# Changing a minibinder against a DUF2267 domain-containing protein

The binder covers a mostly helical surface of its target, a DUF2267 domain-containing protein. Exposed nonpolar side chains lie there among charged and polar ones, with loops along the edges. The binder is a 64-residue miniprotein that meets this surface with two helices.

Target sequence: MRWDAFLEQVQERGQYATPQEAERSARTVLALLGAHLVGEVRAELAARLPETFAVILLNPLQATEPLSPERFVRATAAWIEGATERTAAWDVSAVLSVAADAAGEDLTHRILLQLPPGYDLLFGHPET

Starting binder: SEEERRRRYVRLFRAFQEVLQEMIRAAKERFPGNEELGREAREFLKELYAEFFEFILKLLEKLQ

Modelled complex:
């Protein structure tokens, strides 16, 4: 997916006032997602994203224990501008659902297999 | 099946986000240039979304 198309979808889905807000949310969420993915699944997702975000996925945050969906959301709240623990789920889902659209159904399913239960809510299944 | 029920809840939650997106868009169209109102509407709807997210997660845990 091209940079402008990806960011436009994130901005639209997250209802961000500026592209800069959308980019910051995307960087934060994808960096944390990259810390949860391994091997070919991470590389395949990176190949579906714009180069800037692909680099973020391939250089994940320092290793942490796999987070539940609730804790994933809380972990992003401090890093997303304007977000709180009570609003960050929106931003996470806005980014992850666009990533799922870029990945397609099969890759999204393989991503979900690497994650704790409940992330399917945040990714949403892409509908054909 | 339980897999089918889970897929329906995931789709329902996705549809909910789409409804909230439309509500934010409608507020922007009704009051163009009112950035304060748009910001307030987004904050309220994002909080509502997060509460529903936690609710649906609890429902899905009980179905397993």
């Amino acid at each position: 997916m091209r940079w402008d198309a990806f960011l436009e979808q994130v901005q639209e889905r997250g209802q961000y006032a500026t592209p800069q807000e959308a980019e910051r949310s995307a960087r934060t969420v994808l960096a944390l997602l990259g810390a949860h993915l391994v091997g070919e699944v991470r590389a395949e997702l990176a190949a579906r994203l714009p180069e800037t975000f692909a680099v973020i996925l391939l250089n994940p945050l320092q290793a942490t224990e796999p987070l539940s969906p609730e804790r994933f959301v809380r972990a992003t709240a401090a890093w997303i501008e304007g977000a709180t623990e009570r609003t960050a789920a929106w931003d996470v889902s806005a980014v992850l659902s666009v990533a799922a659209d870029a990945a397609g159904e099969d890759l999204t399913h393989r991503i979900l297999l690497q994650l704790p239960p409940g992330y399917d809510l945040l990714f949403g299944h892409p509908e054909t | 099946s339980e897999e089918e029920r889970r897929r329906r809840y995931v789709r329902l939650f996705r549809a909910f986000q789409e409804v909230l997106q439309e509500m934010i868009r409608a507020a922007k169209e009704r009051f163009p240039g009112n950035e304060e109102l748009g910001r307030e509407a987004r904050e309220f709807l994002k909080e509502l979304y997060a509460e529903f997210f936690e609710f649906i997660l609890k429902l899905l845990e009980k179905l397993q």

Every structure and binding effect described here is computed, not measured. Each mutant is made from the working design, the best binder so far, and is compared with it. The first working design is the starting binder, and all changes are to the binder.

## F13Y

Problem. Binder F13, in helix 1, rests against target L121. Is the predicted effect of F13Y on affinity positive, negative, or null?

Solution. Null, so F13 stays. Tyrosine also rests against L121, which suggests that the ring supplies the contact and the added hydroxyl contributes little.

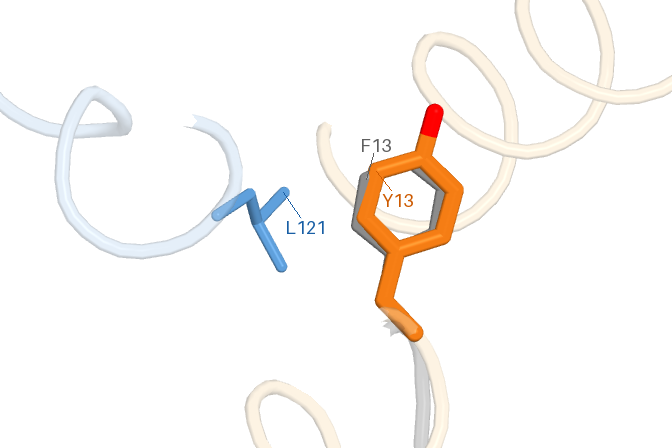
F13Y beside target L121, with the old side chain in gray, the new one in orange and the target's residues in blue. Only one of the repeated predictions is pictured each time, with dashes for its possible hydrogen bonds; the description keeps to bonds found in a majority of the models.

## Y49G

Problem. Binder Y49, in helix 2, lies against target A89, W90 and S93 and hydrogen-bonds to S93. Statement: Y49G would impair predicted recognition of the target. True?

Solution. True, and severely; Y49 stays. The mutant cannot be placed reliably on the target. Glycine removes both ring and hydroxyl and tends to destabilize helices, so any of these effects could be responsible.

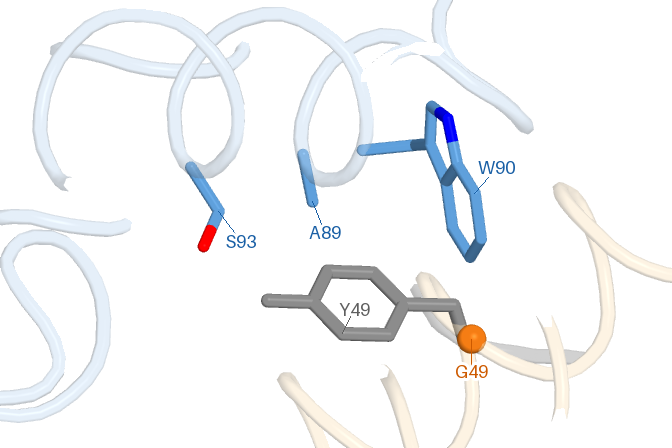
Y49G with target A89, W90 and S93.

## R11D

Problem. Binder R11, in helix 1, has no lasting contact with the target. Up, down, or flat: predicted binding after R11D?

Solution. Flat, and R11 is retained. Aspartate forms a hydrogen bond to target H125, while binder Q17 loses one to target S93. Position 11 seems peripheral enough to tolerate a reversal of charge.

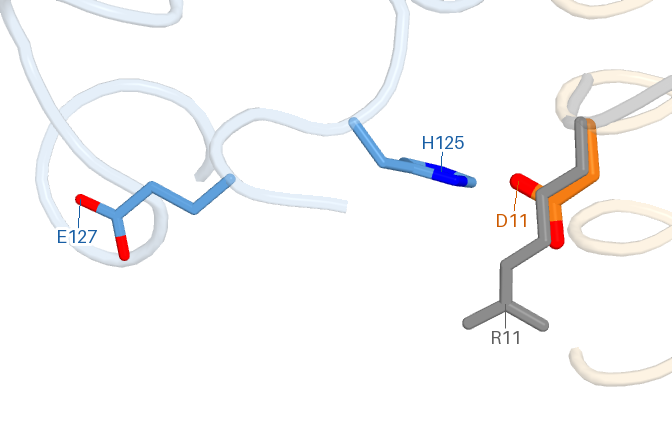
R11D near target H125 and E127.

## F53I

Problem. Binder F53, in helix 2, nestles among target P69, V73, A89, L121 and L122. What does F53I do to modelled binding?

Solution. It impairs binding greatly, so F53 stays. Of those partners, isoleucine reaches only L121, and binder L60 slips off that same leucine. The short, branched side chain is nonpolar but probably cannot fill the hollow that the ring occupies.

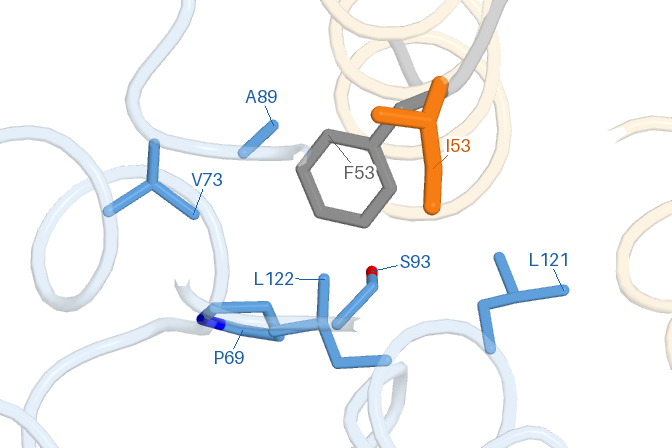
F53I with target P69, V73, A89, L121 and L122.

## I24N

Problem. Binder I24, in helix 1, touches target Q15 and W90. In which direction does I24N push predicted binding?

Solution. Nowhere; it stays put, and I24 remains. Asparagine leaves W90 but hydrogen-bonds to Q15, a bond that binder K28 loses. Binder R42 picks up target G14, Y16 and D91. These gains and losses may roughly cancel.

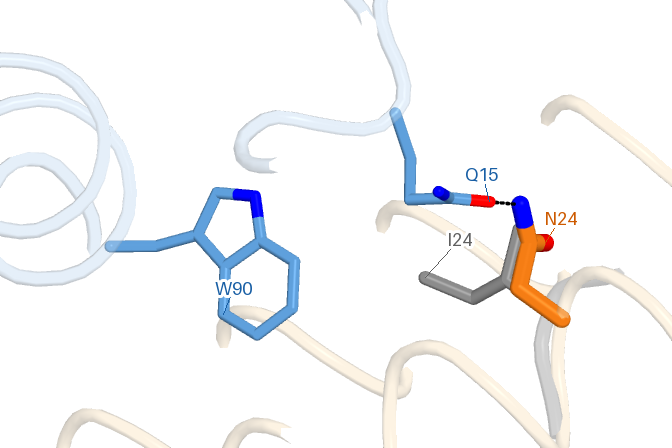
I24N with target Q15 and W90.

## Q17F

Problem. Binder Q17, in helix 1, leans on target W90 and hydrogen-bonds to target S93. Is the computed effect of Q17F on affinity positive, negative, or null?

Solution. Positive, and this mutant becomes the working design. Phenylalanine gives up the hydrogen bond and covers W90, S93 and A94 on the target. Burying that surface under a ring is probably worth more than the polar contact. In helix 2, binder E54 also gains a salt bridge to target R86.

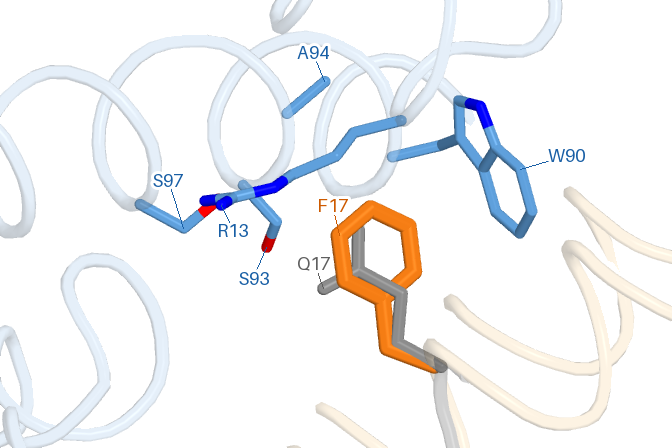
Q17F with target R13, W90, S93 and A94.

## Y9W

Problem. Binder Y9, in helix 1, only grazes target L121. Statement: Y9W would impair predicted recognition of the target. True?

Solution. Not true; recognition is expected to improve, and Y9W joins Q17F in the working design. Tryptophan also just grazes L121, so its own contacts do not explain the gain. Nearby, binder R7 and V10 now reach target P126, and V10 meets L121. The larger ring may act indirectly by adjusting how helix 1 sits.

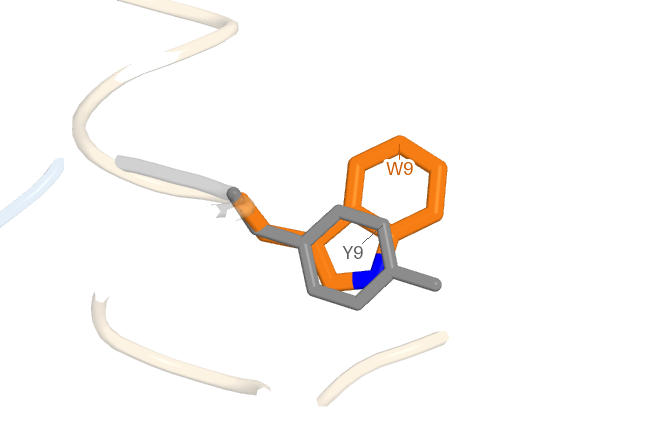
Y9W, with no target residue near enough to be drawn.

## R42Q + A50I

Problem. In helix 2, binder R42 brushes target Q15 and binder A50 touches target R86. Up, down, or flat: predicted binding after R42Q + A50I?

Solution. Flat, and neither change is kept. Glutamine still only brushes Q15, while isoleucine touches both R86 and A89 on the target. There appears to be room for more bulk at position 50, though the separate effects of the two changes are unknown.

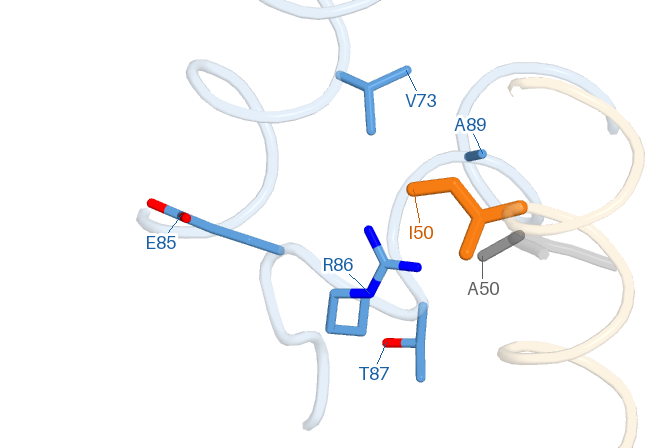
A50I with target R86, A89 and neighboring residues.

## R14A

Problem. Binder R14, in helix 1, lies against target G124 and hydrogen-bonds to its backbone. What does R14A do to modelled binding?

Solution. It leaves binding essentially unchanged, so R14 stays. Alanine loses the bond and hardly reaches G124. A long, flexible side chain bonding to a loop may gain little over its interactions with water.

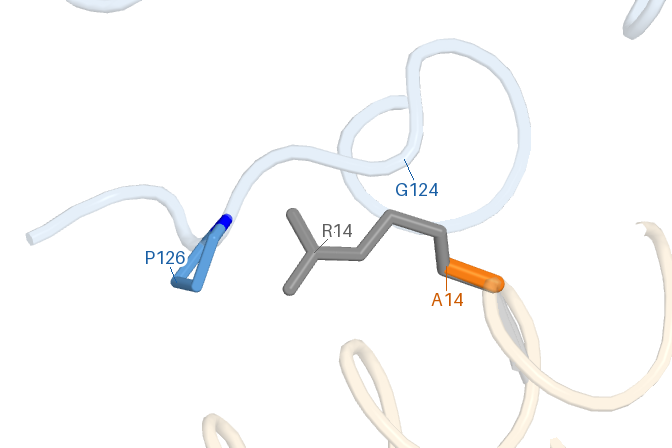
R14A near target G124 and P126.

## E47D

Problem. Binder E47, in helix 2, forms a salt bridge with target R86 and touches target T87. In which direction does E47D push predicted binding?

Solution. Nowhere in particular, and E47 is retained. Aspartate keeps the charge but is shorter and makes only marginal contact with either residue. The bridge seems dispensable, perhaps because binder E54 also pairs with R86.

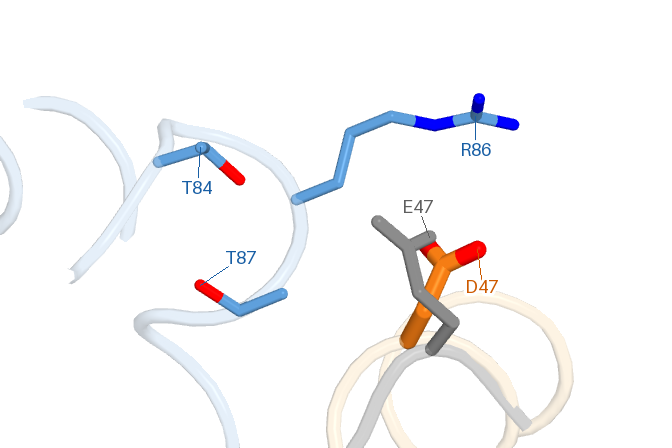
E47D with target T84, R86 and T87.

## R25S + E51M

Problem. Binder R25, in helix 1, forms a salt bridge with target E12, and binder E51, in helix 2, skims target R86. Is the predicted effect of R25S + E51M on affinity positive, negative, or null?

Solution. Null, and both changes are set aside. Serine hydrogen-bonds to target Q15 in place of the bridge, and methionine finds no stable partner. Both charges may be of minor importance, although opposing effects could be hidden in the pair.

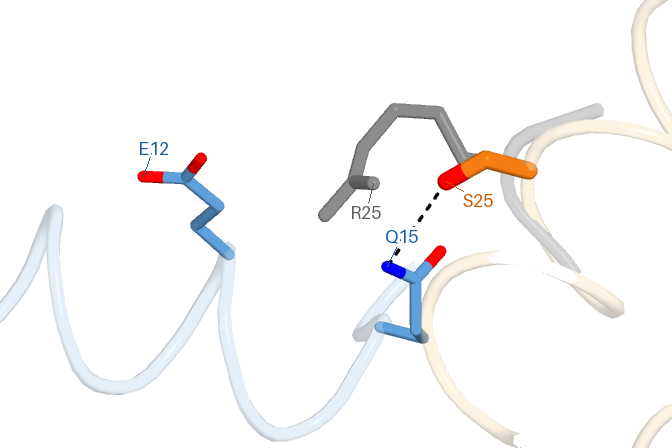
R25S with target E12 and Q15.

## F17L

Problem. Binder F17 covers target W90, S93 and A94. Statement: F17L would impair predicted recognition of the target. True?

Solution. True, recognition would be impaired, so F17 stays. Leucine touches target R13 and W90 but misses S93 and A94. As the ring outperforms both glutamine and leucine, its broad, flat shape probably matters beyond simply being nonpolar.

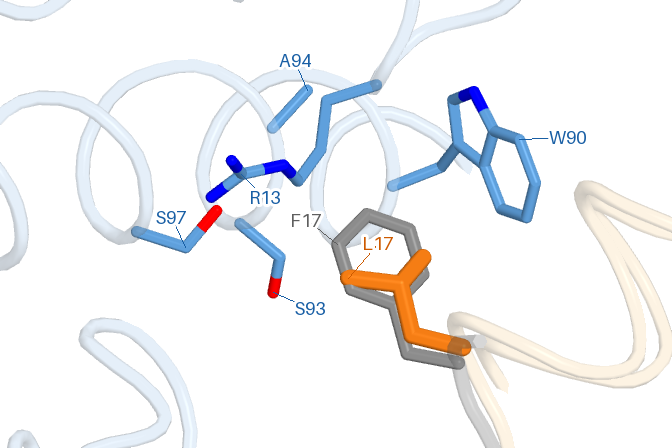
F17L with target R13, W90, S93 and A94.

## Q21E

Problem. Binder Q21, in helix 1, sits against target R13 and W90. Up, down, or flat: predicted binding after Q21E?

Solution. Down, by a wide margin, and Q21 remains. Glutamate loses W90, touches target R13 and Q15, and brings its negative charge close to target E12. The side chain hardly changes in size, so repulsion and the cost of partly burying a charge are likely causes, even with an arginine alongside.

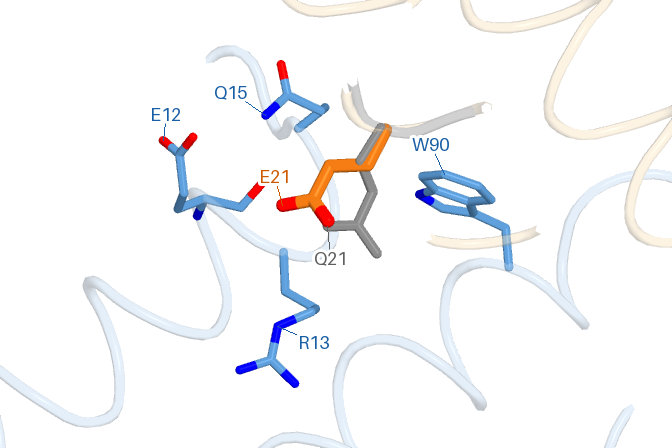
Q21E with target E12, R13, Q15 and W90.

## L20W

Problem. Binder L20, in helix 1, rests on target W90. What does L20W do to modelled binding?

Solution. It impairs binding, and L20 stays. The new ring still meets W90 but adds no partner. Elsewhere contacts rearrange: binder Q21 bonds to the target backbone at E12 and R13, while binder V10 leaves target H125 and binder E47 leaves target T87. The extra bulk may nudge the helices out of their better fit.

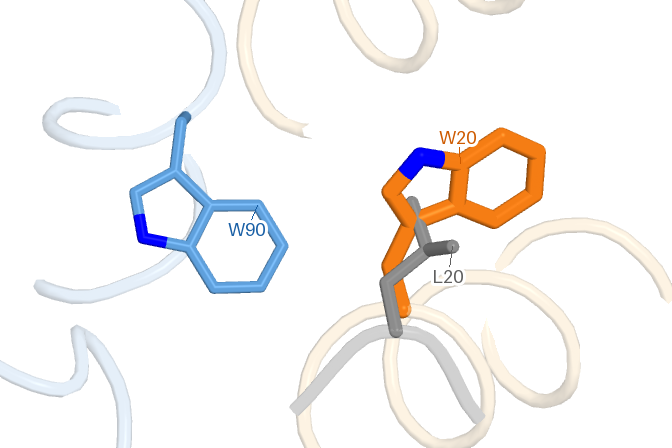
L20W against target W90.

## E54Y

Problem. Binder E54, in helix 2, forms a salt bridge with target R86. In which direction does E54Y push predicted binding?

Solution. Neither way, so E54 is retained. Tyrosine lies against target E70 and hydrogen-bonds to the backbone of target E85. These contacts may compensate for the lost bridge, or the bridge may be worth little to begin with.

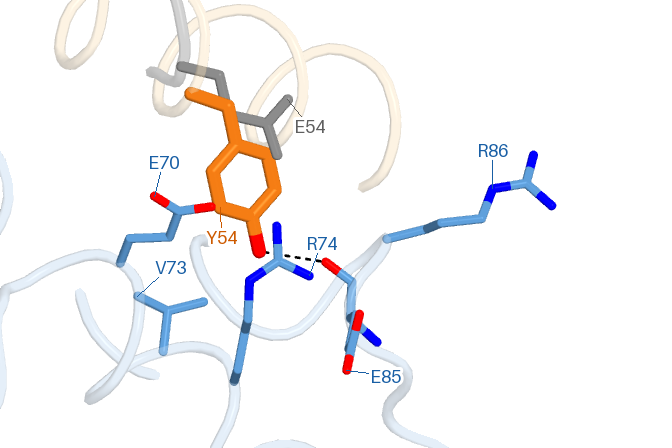
E54Y with target E70, E85 and R86.

## F13D

Problem. Binder F13 still rests against target L121. Is the computed effect of F13D on affinity positive, negative, or null?

Solution. Negative, and F13 stays. Aspartate still touches L121, but binder R7, V10 and R14 lose contacts with the target loop from G124 to P126. Since tyrosine is tolerated here, the likely trouble is replacing a ring with a small, charged group beside a nonpolar leucine.

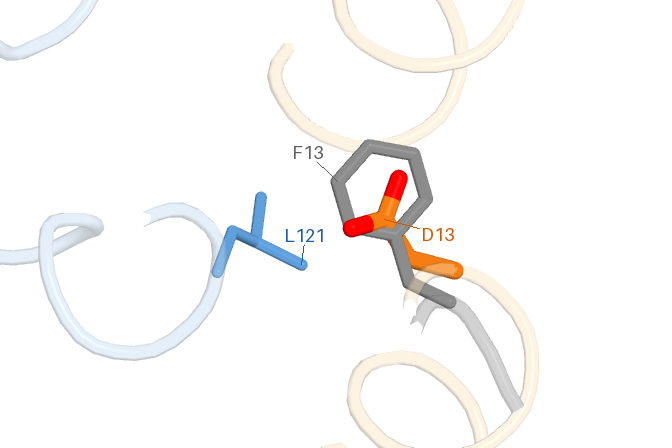
F13D beside target L121.

## Q21F

Problem. Binder Q21 lies against target R13 and W90. Statement: Q21F would impair predicted recognition of the target. True?

Solution. True, so Q21 remains. Phenylalanine leaves W90 for target E12, R13 and Q15, and binder R7, V10 and R14 again lose loop contacts. A bulky ring probably fits these polar neighbors poorly. With glutamate also failing, the site appears to prefer a neutral, polar side chain.

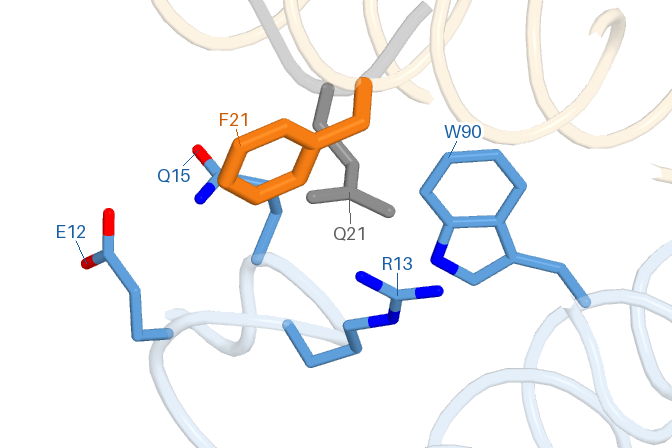
Q21F with target E12, R13, Q15 and W90.

## I24H + F53W

Problem. Binder I24 touches target Q15 and W90, and binder F53 sits among target P69, V73, A89, L121 and L122. Up, down, or flat: predicted binding after I24H + F53W?

Solution. Up, and both changes enter the working design. Histidine leaves W90 and hydrogen-bonds to Q15, while tryptophan keeps all of phenylalanine's partners and adds target E70. Binder R42 engages target G14, Q15 and Y16, and binder Q21 lets go of W90.

Fuller occupation of the hollow would fit the poor showing of F53I, and I24N makes similar polar contacts without a benefit. Still, neither I24H nor F53W is tested alone, so the credit belongs to the pair.

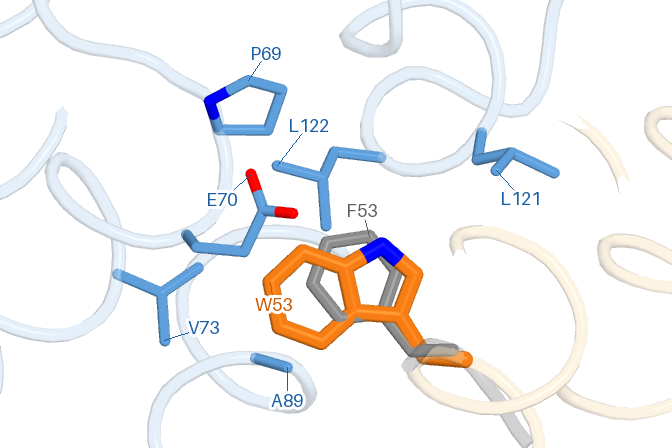
F53W with target P69, E70, V73, A89, L121 and L122.

## The final design

The best design overall carries Y9W + Q17F + I24H + F53W. Its predicted binding is far better than that of the starting binder, and its interface is modelled with confidence.

Final binder: SEEERRRRWVRLFRAFFEVLQEMHRAAKERFPGNEELGREAREFLKELYAEFWEFILKLLEKLQ

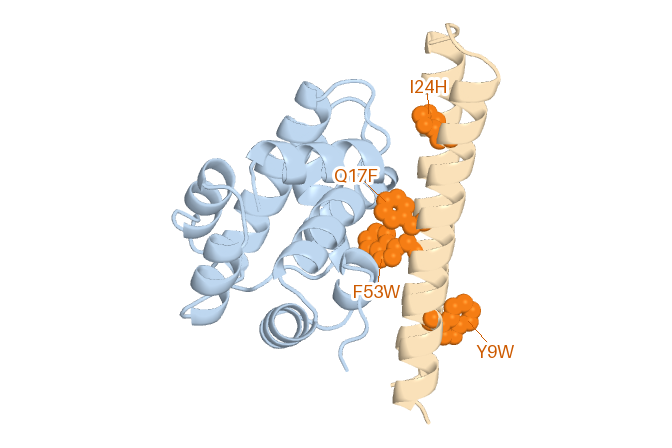
The whole final complex, with the target in pale blue, the binder in pale orange and the side chains that differ from the start as orange spheres.

## What this target wants from a binder

The predictions favor aromatic side chains over two neighboring patches. Around target W90 and S93, they favor phenylalanine at binder position 17 and tyrosine at 49, with leucine rather than tryptophan at 20. In the hollow lined by target P69, V73, A89, L121 and L122, they favor a large ring at binder position 53, tryptophan in the best design. Phenylalanine or tyrosine at binder position 13 covers L121, and tryptophan at 9 seems to help indirectly.

Near target E12, R13 and Q15, the predictions favor glutamine at binder position 21 and accept asparagine or histidine at 24. The charged binder positions 11, 14, 25, 42, 47, 51 and 54 tolerate the changes tried, with no predicted gain.

The predictions argue against trading the rings at binder positions 13, 17, 49 and 53 for smaller side chains, adding bulk at 20 or 21, and placing a negative charge beside target E12 or L121.